# Mutating a minibinder against a bacterial acylphosphatase

Our target is a bacterial acylphosphatase: MKAKILQINVIGRVQGVFFREYTRRTAQKLGITGWVKNCPDGSVELMASGTNEQLDALITWLYHGSPNAEVQKVFSKVISPEQTFHSFEITF

Our starting binder is this: SLIKEEAKKQKKEVEKLGDKLAELHEEFHKKHGGEAAKKADKIFNKIHDILIKIIKFLEKLMQ

Backbone model:
Amino acid sequence: MKAKILQINVIGRVQGVFFREYTRRTAQKLGITGWVKNCPDGSVELMASGTNEQLDALITWLYHGSPNAEVQKVFSKVISPEQTFHSFEITF
Amino acid sequence: SLIKEEAKKQKKEVEKLGDKLAELHEEFHKKHGGEAAKKADKIFNKIHDILIKIIKFLEKLMQ
């Protein structure tokens, strides 16, 4: 199946709880490429490339997050696939 | 190699440290809340950034 790219925003108590690292581990297990970063407003942002099945699994996981996270909302939108990612990385 | 195996071991230890720090940060939020917890967020984020960079370095040693 052809990969698509989601831009994802995760709202809640999601910084300082190792959320980005747990996201990276999960994305790599799922075969998703892209990146994750902390935002200045306290949220976490992702760019995730994968199949619909892979991305659905990632979104499901994000609602639970890392063990100490408290996720309130997850927003996503499909973006144009003008980018290519070779791995899933944490950016700063 | 012995370097790769040691890097794998150290990566697991750093991951455990990250988990423990996240737990301490959560406990800080439960005890103190408010502005003190928000100020601590910056410190915990910086420490987690350092741990993540160490994990990436160890991964390079693992291939």

Every structure and outcome here is a model prediction, and experiments might show something different.

## 1. D19Y

We begin on the binder's first helix, where Asp19 rests against the target's Tyr22 and hydrogen-bonds to it. The D19Y form is predicted to grip the target less tightly than the starting design, our baseline. The binder shifts, the hydrogen bond disappears, and Tyr19 lies against the target's Arg25 instead. The ring is probably too bulky to keep the original arrangement.

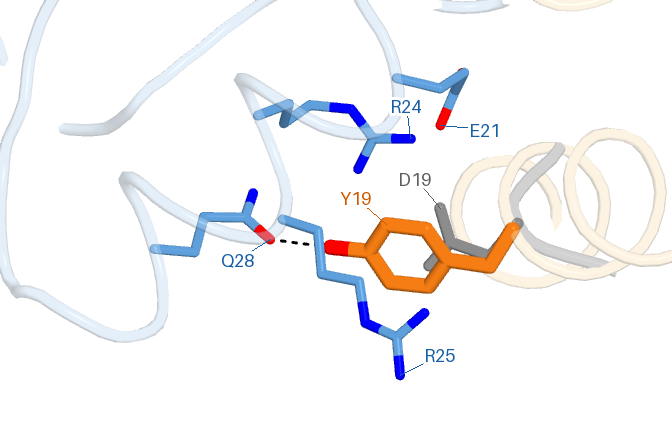
D19Y near the target's Glu21, Arg24, Arg25 and Gln28, with the old binder overlaid on the new pose, the old side chain gray, the new one orange and target residues blue. Each close-up shows one of several predicted models, with close polar atoms joined by dashes; the text counts only contacts that most of the models share.

## 2. E26V

Further along that helix, Glu26 touches the target's Asn68 and sits near its Glu70. Computed against the baseline, E26V is positive for binding. Val26 leans on the target's Arg13, which the binder's His29 no longer touches. Removing a negative charge beside Glu70 likely relieves repulsion, and the new packing may help too. We carry E26V forward.

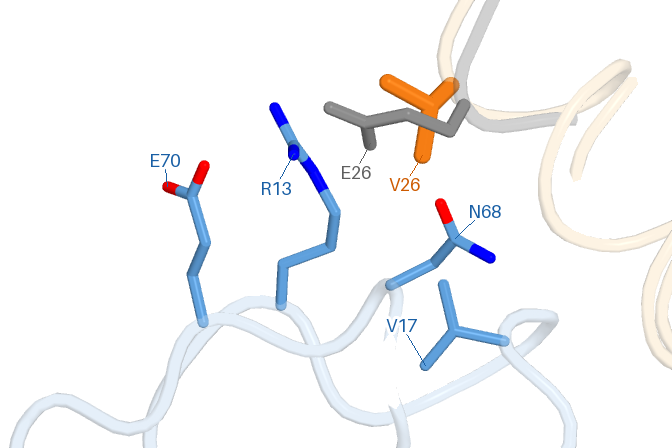
E26V with the target's Arg13, Val17, Asn68 and Glu70.

## 3. N45F

On the second helix, Asn45 hydrogen-bonds to Gln15 and the backbone of Gly16, both in a target loop. Once N45F is in the sequence, affinity is expected to be much lower. Phenylalanine touches the same residues but cannot make those bonds, which suggests that simply covering this spot is not enough.

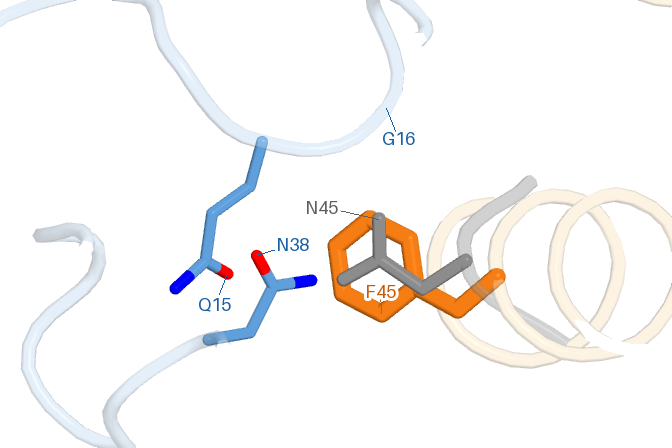
N45F with the target's Gln15, Gly16 and Asn38.

## 4. H25D

His25 reaches that loop from the first helix, touching Gly16 and hydrogen-bonding to its backbone. The H25D mutation compromises predicted affinity. Asp25 still touches Gly16 and gains a salt bridge to the target's Arg13, but it loses the backbone bond. Apparently the new charge pair does not make up for what histidine supplies.

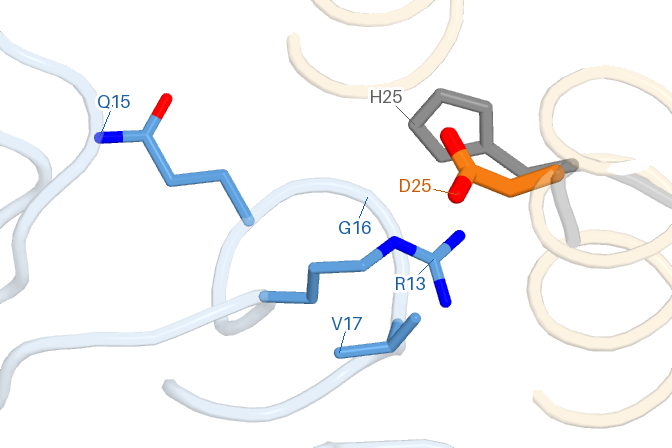
H25D with the target's Arg13, Gln15, Gly16 and Val17.

## 5. D41L

Now consider Asp41, on the second helix, which has no lasting contact with the target. In the D41L variant, modelled recognition improves over the baseline. Leu41 settles against the target's Gln15, and the binder's Asn45 gains a hydrogen bond to the target's Asn38. Leucine may both add nonpolar contact and steady the polar network next door. D41L joins E26V in the baseline.

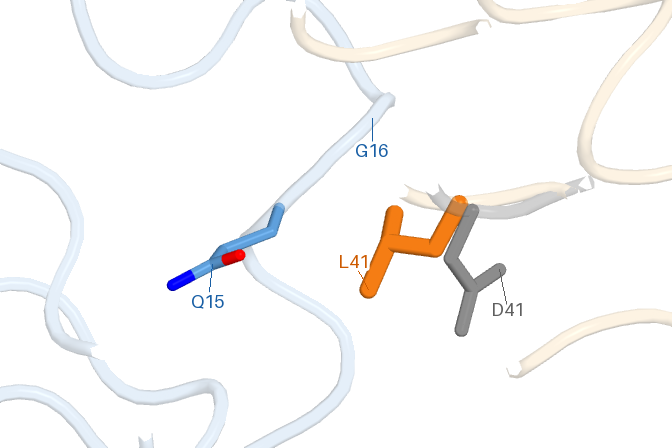
D41L with the target's Gln15 and Gly16.

## 6. I52K

The binder's Ile52 nestles against Ile90 and Phe92 at the target's C-terminal end. By prediction, the I52K variant has far lower affinity than the baseline. No reliable bound arrangement emerges, so we have no new contacts to inspect. Presumably a charged side chain is costly to bury against this hydrophobic patch.

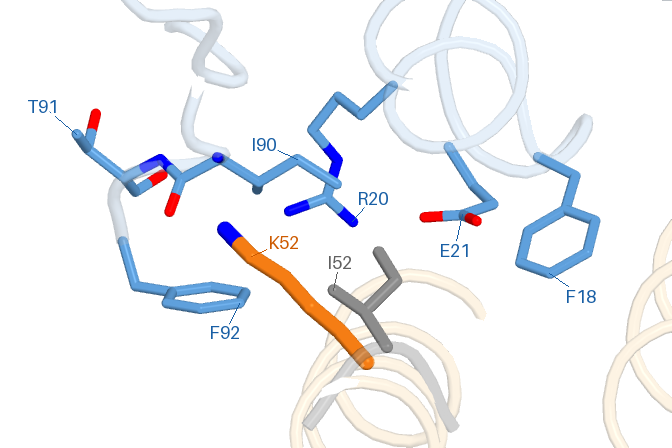
I52K overlaid on the earlier design's pose, with the target's Phe18, Arg20, Glu21, Ile90, Thr91 and Phe92.

## 7. L41T

We return to Leu41, which lies against the target's Gln15, and try threonine. The L41T form is predicted to hold the target much less tightly, and the candidate cannot be placed with confidence. Threonine is shorter, more polar and less comfortable in a helix, any of which could contribute.

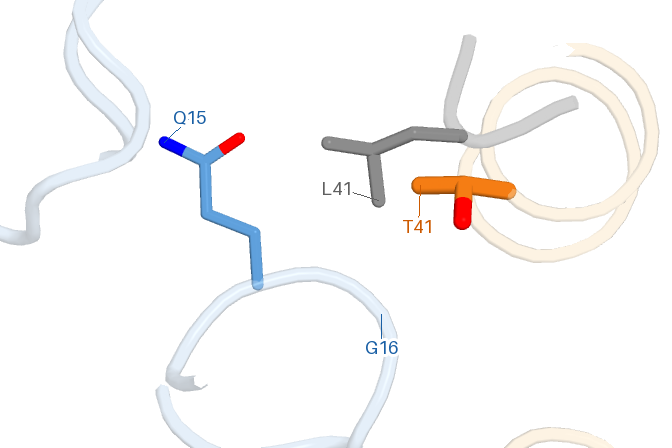
L41T with the target's Gln15 and Gly16.

## 8. L41N

This candidate swaps the same leucine, Gln15's partner, for asparagine. Computed against the baseline, L41N is strongly negative for binding. Asn41 finds no steady partner, and the binder's Asn45 loses its bond to the target's Asn38. Aspartate, threonine and asparagine all trail leucine here, which points to a need for a longer, nonpolar side chain.

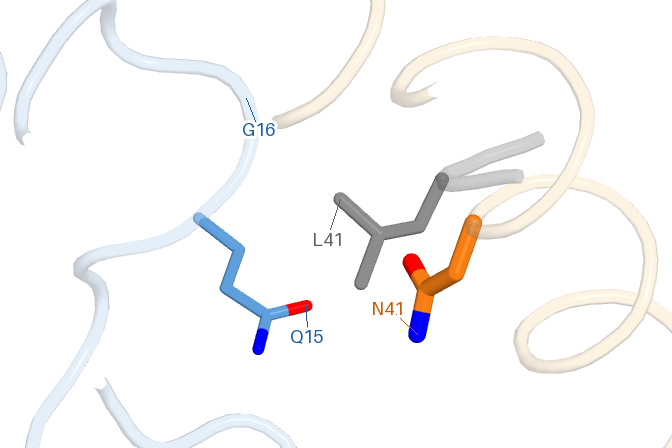
L41N with the target's Gln15 and Gly16.

## 9. N45M

In our baseline, Asn45 hydrogen-bonds to the target's Gln15, Asn38 and Gly16 backbone. With N45M in place, expected affinity falls sharply. Methionine merely rests on Gln15. It is slimmer and more flexible than phenylalanine, so the likely common problem is the missing hydrogen bonds.

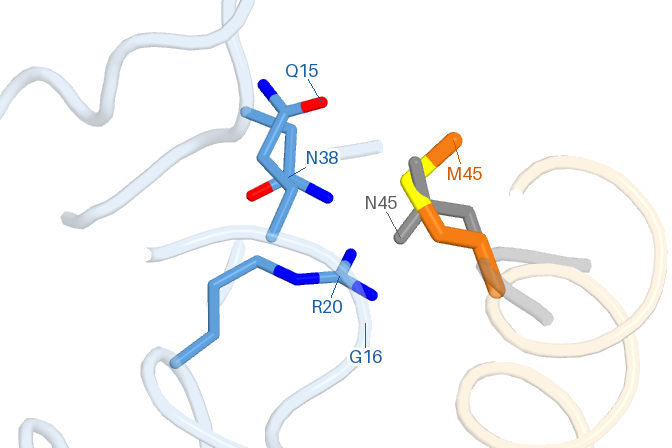
N45M with the target's Gln15, Gly16, Arg20 and Asn38.

## 10. E23D

Glu23, on the first helix, only grazes the target's Asn68. The E23D mutation severely compromises predicted affinity. Asp23 has no stable contact, and elsewhere the binder's Ala22 leaves Asn68, His25 stops packing against Gly16, and Asn45 loses Asn38. Aspartate's poorer fit in helices might play a part, but the old contact does not explain so large an effect.

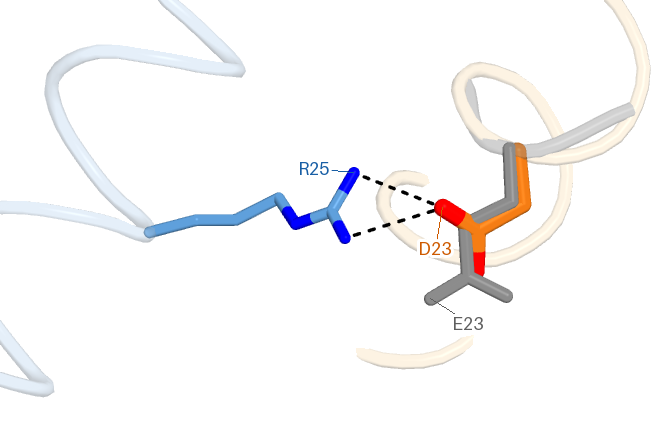
E23D with the target's Arg25, the old binder overlaid on the new pose.

## 11. N45L

Next, leucine replaces Asn45, the partner of the target's Gln15, Gly16 and Asn38. In the N45L variant, modelled recognition is far poorer than in the baseline. Leu45 touches only Gln15, and the binder's Glu15 loses touch with the target's Arg25. Leucine is close to asparagine in size and shape, which strengthens the inference that the polar amide is what matters.

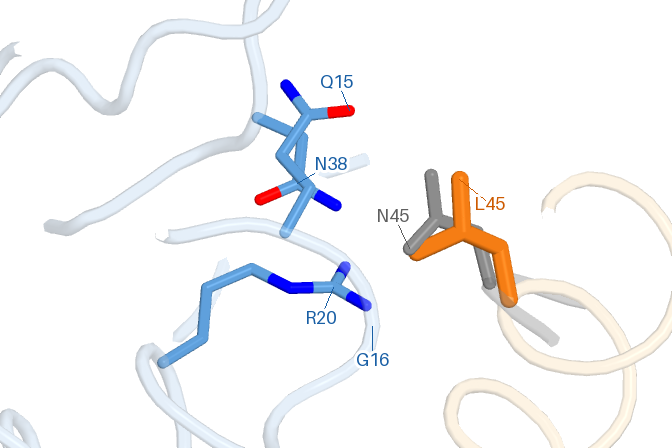
N45L with the target's Gln15, Gly16, Arg20 and Asn38.

## 12. A22M

Ala22, on the first helix, fits against the target's Val17 and Asn68. The A22M variant's computed affinity is far below the baseline's, and no convincing complex forms. Since even alanine's methyl group reaches the target, methionine is probably hard to accommodate without disturbing its neighbors.

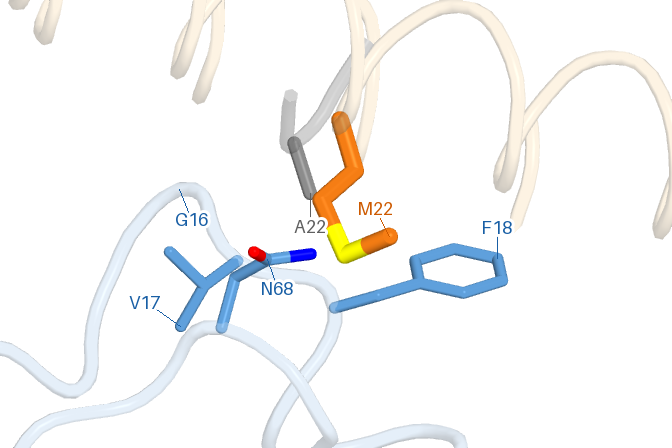
A22M with the target's Gly16, Val17, Phe18 and Asn68.

## 13. G18W

One helical turn earlier, the binder's Gly18 just brushes the target's Phe18. The G18W form is predicted to grip far less tightly, again with no dependable placement on the target. Pairing aromatic rings can be favorable, but here the glycine may be what leaves room for the target's ring.

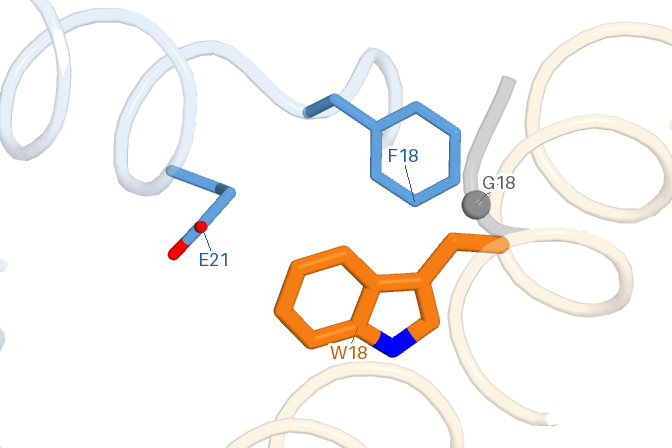
G18W with the target's Phe18 and Glu21.

## 14. H48D

His48, on the second helix, lies across the target's Gly16, Val17 and Phe18. Against the baseline, H48D computes as positive for binding. Asp48 stays in contact with Gly16 and Phe18 and hydrogen-bonds to the backbone of Val17 and Phe18. The binder's Leu51 also meets that phenylalanine, and Ile52 reaches the target's Arg20.

Why might aspartate suit this spot? A carboxylate is a good acceptor for a loop's exposed backbone NH groups, and the smaller side chain may let the helix settle closer. Our baseline becomes E26V/D41L/H48D.

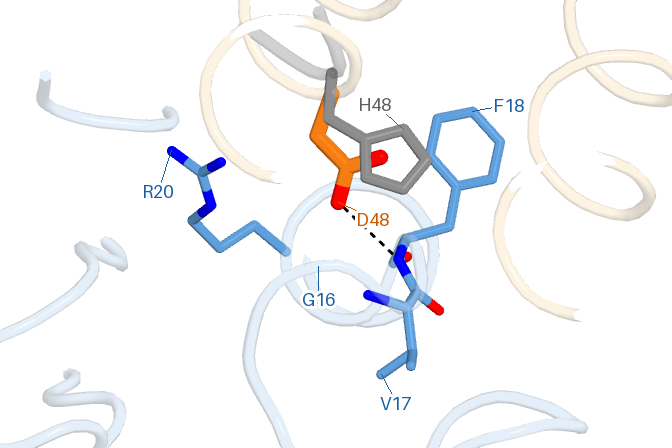
H48D with the target's Gly16, Val17, Phe18 and Arg20.

## 15. E23T

We revisit Glu23 and its glancing contact with the target's Asn68. Once E23T is in the sequence, predicted affinity is about the same. Thr23 hydrogen-bonds to Asn68, and the binder's Val26 now touches that residue too, so added contacts need not bring a gain. Glutamate itself seems dispensable, leaving the aspartate result unexplained, though that came on an earlier baseline. We keep Glu23.

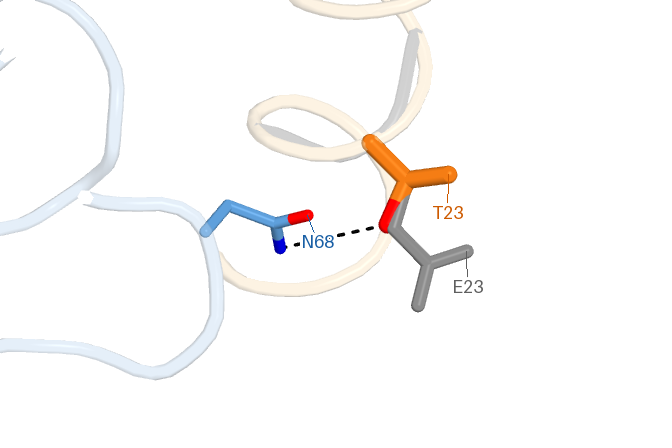
E23T with the target's Asn68.

## 16. D19E

Here we lengthen Asp19, which touches and hydrogen-bonds to the target's Tyr22. The D19E mutation largely spares modelled affinity. Glu19 keeps the hydrogen bond but loses the packing. Set beside the tyrosine candidate, this suggests that keeping the bond matters more than the acid's exact length. Asp19 stays.

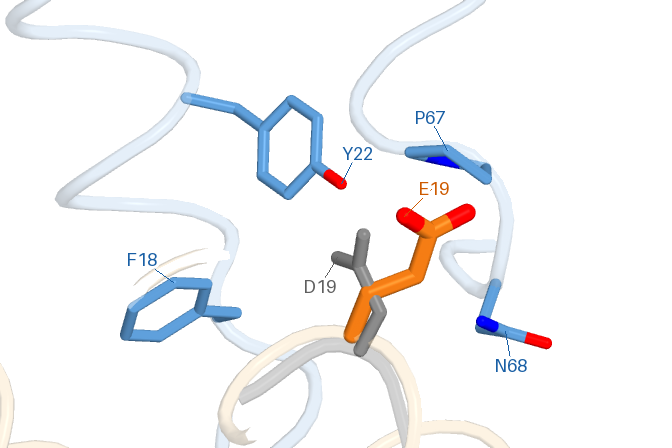
D19E with the target's Phe18, Tyr22, Pro67 and Asn68.

## 17. Q10L

Gln10, early in the first helix, makes no sustained contact with the target. In the Q10L variant, predicted recognition roughly equals the baseline's. Leucine finds no partner either, and a nonpolar side chain presumably adds little when it has nothing on the target to cover. The baseline is unchanged.

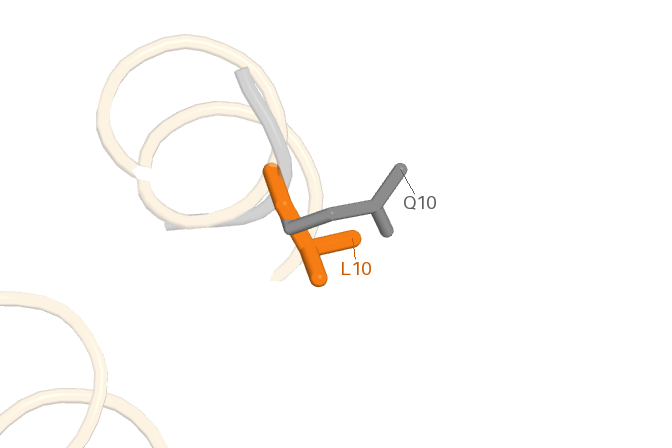
Q10L, with no target residue close enough to draw.

## 18. A22M

We see A22M again, now with Asp48 in the binder and Ala22 still against the target's Val17 and Asn68. The variant's affinity is predicted to be lower than the baseline's. This time a complex forms, with Met22 touching the target's Gly16, Val17, Phe18 and Asn68.

But look at its neighbors. The binder's Asp48 gains a salt bridge to Arg20 while losing its Gly16 contact and its bond to the Val17 backbone, and Asn45 loses Asn38. Methionine seems to crowd the loop at the expense of more useful interactions, so we retain alanine.

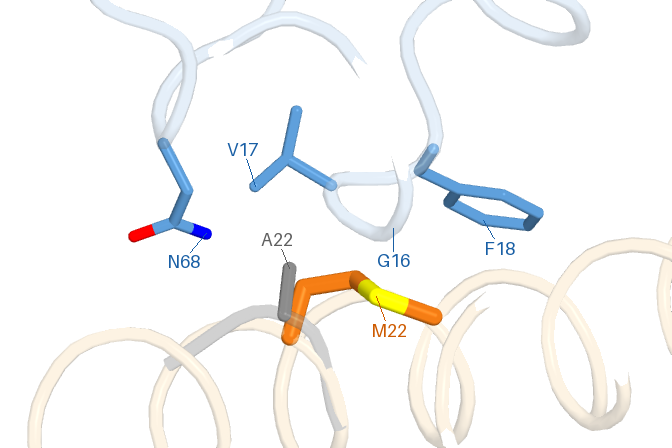
A22M in the Asp48 binder, with the target's Gly16, Val17, Phe18 and Asn68.

## 19. K56I

Lys56, on the second helix, forms a salt bridge with the target's Glu89. The K56I form is predicted to grip about as tightly as the baseline. Ile56 only skims the target's Arg24, while the binder's Ile52 picks up Glu21 and Leu51 loses Phe18. Either the salt bridge contributes little or the repacking offsets its loss. Lys56 remains.

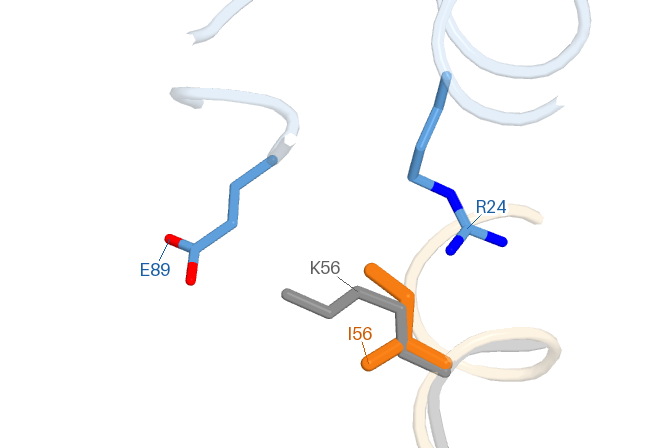
K56I with the target's Arg24 and Glu89.

## What this target wants from a binder

The best design is E26V/D41L/H48D, predicted to bind far better than the start, with a confidently modelled interface: SLIKEEAKKQKKEVEKLGDKLAELHVEFHKKHGGEAAKKALKIFNKIDDILIKIIKFLEKLMQ

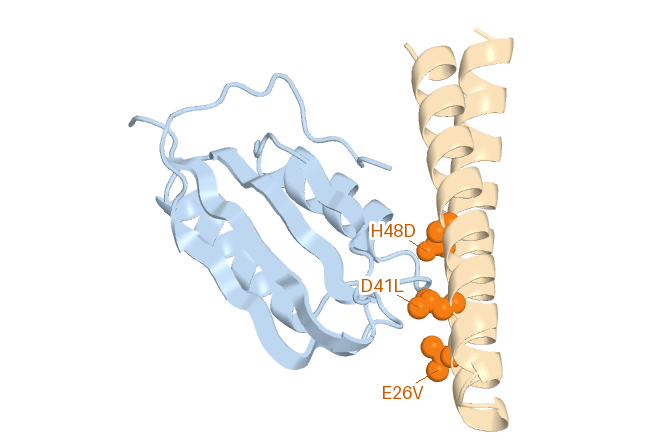
The whole final complex, with the target pale blue, the binder pale orange and the side chains that differ from the start as orange spheres.

Above all, the predictions favor hydrogen bonds to the target's loop from Gln15 to Phe18. On the binder, that means histidine at 25 for the Gly16 backbone, asparagine at 45 for Gln15, Gly16 and Asn38, and aspartate at 48 for the backbone of Val17 and Phe18.

Around those bonds, they favor nonpolar side chains of fitting size: valine at 26 against the target's Arg13, leucine at 41 against Gln15, and isoleucine at 52 against Ile90 and Phe92. The binder's Gly18 and Ala22 are best left small, and either acid serves at 19 to bond with the target's Tyr22. Salt bridges from the binder's Asp49 to Arg20 and Glu59 to Arg24 persist, but their worth is untested, while positions 10 and 56 tolerate the substitutions tried.

The predictions argue against bulk at binder positions 18, 19 and 22, hydrophobic replacements at 45, short polar residues at 41, lysine at 52, aspartate at 23 or 25, and an acid facing the target's Glu70. Extra packing or a new salt bridge does not appear to repay the loss of hydrogen bonds to that central loop.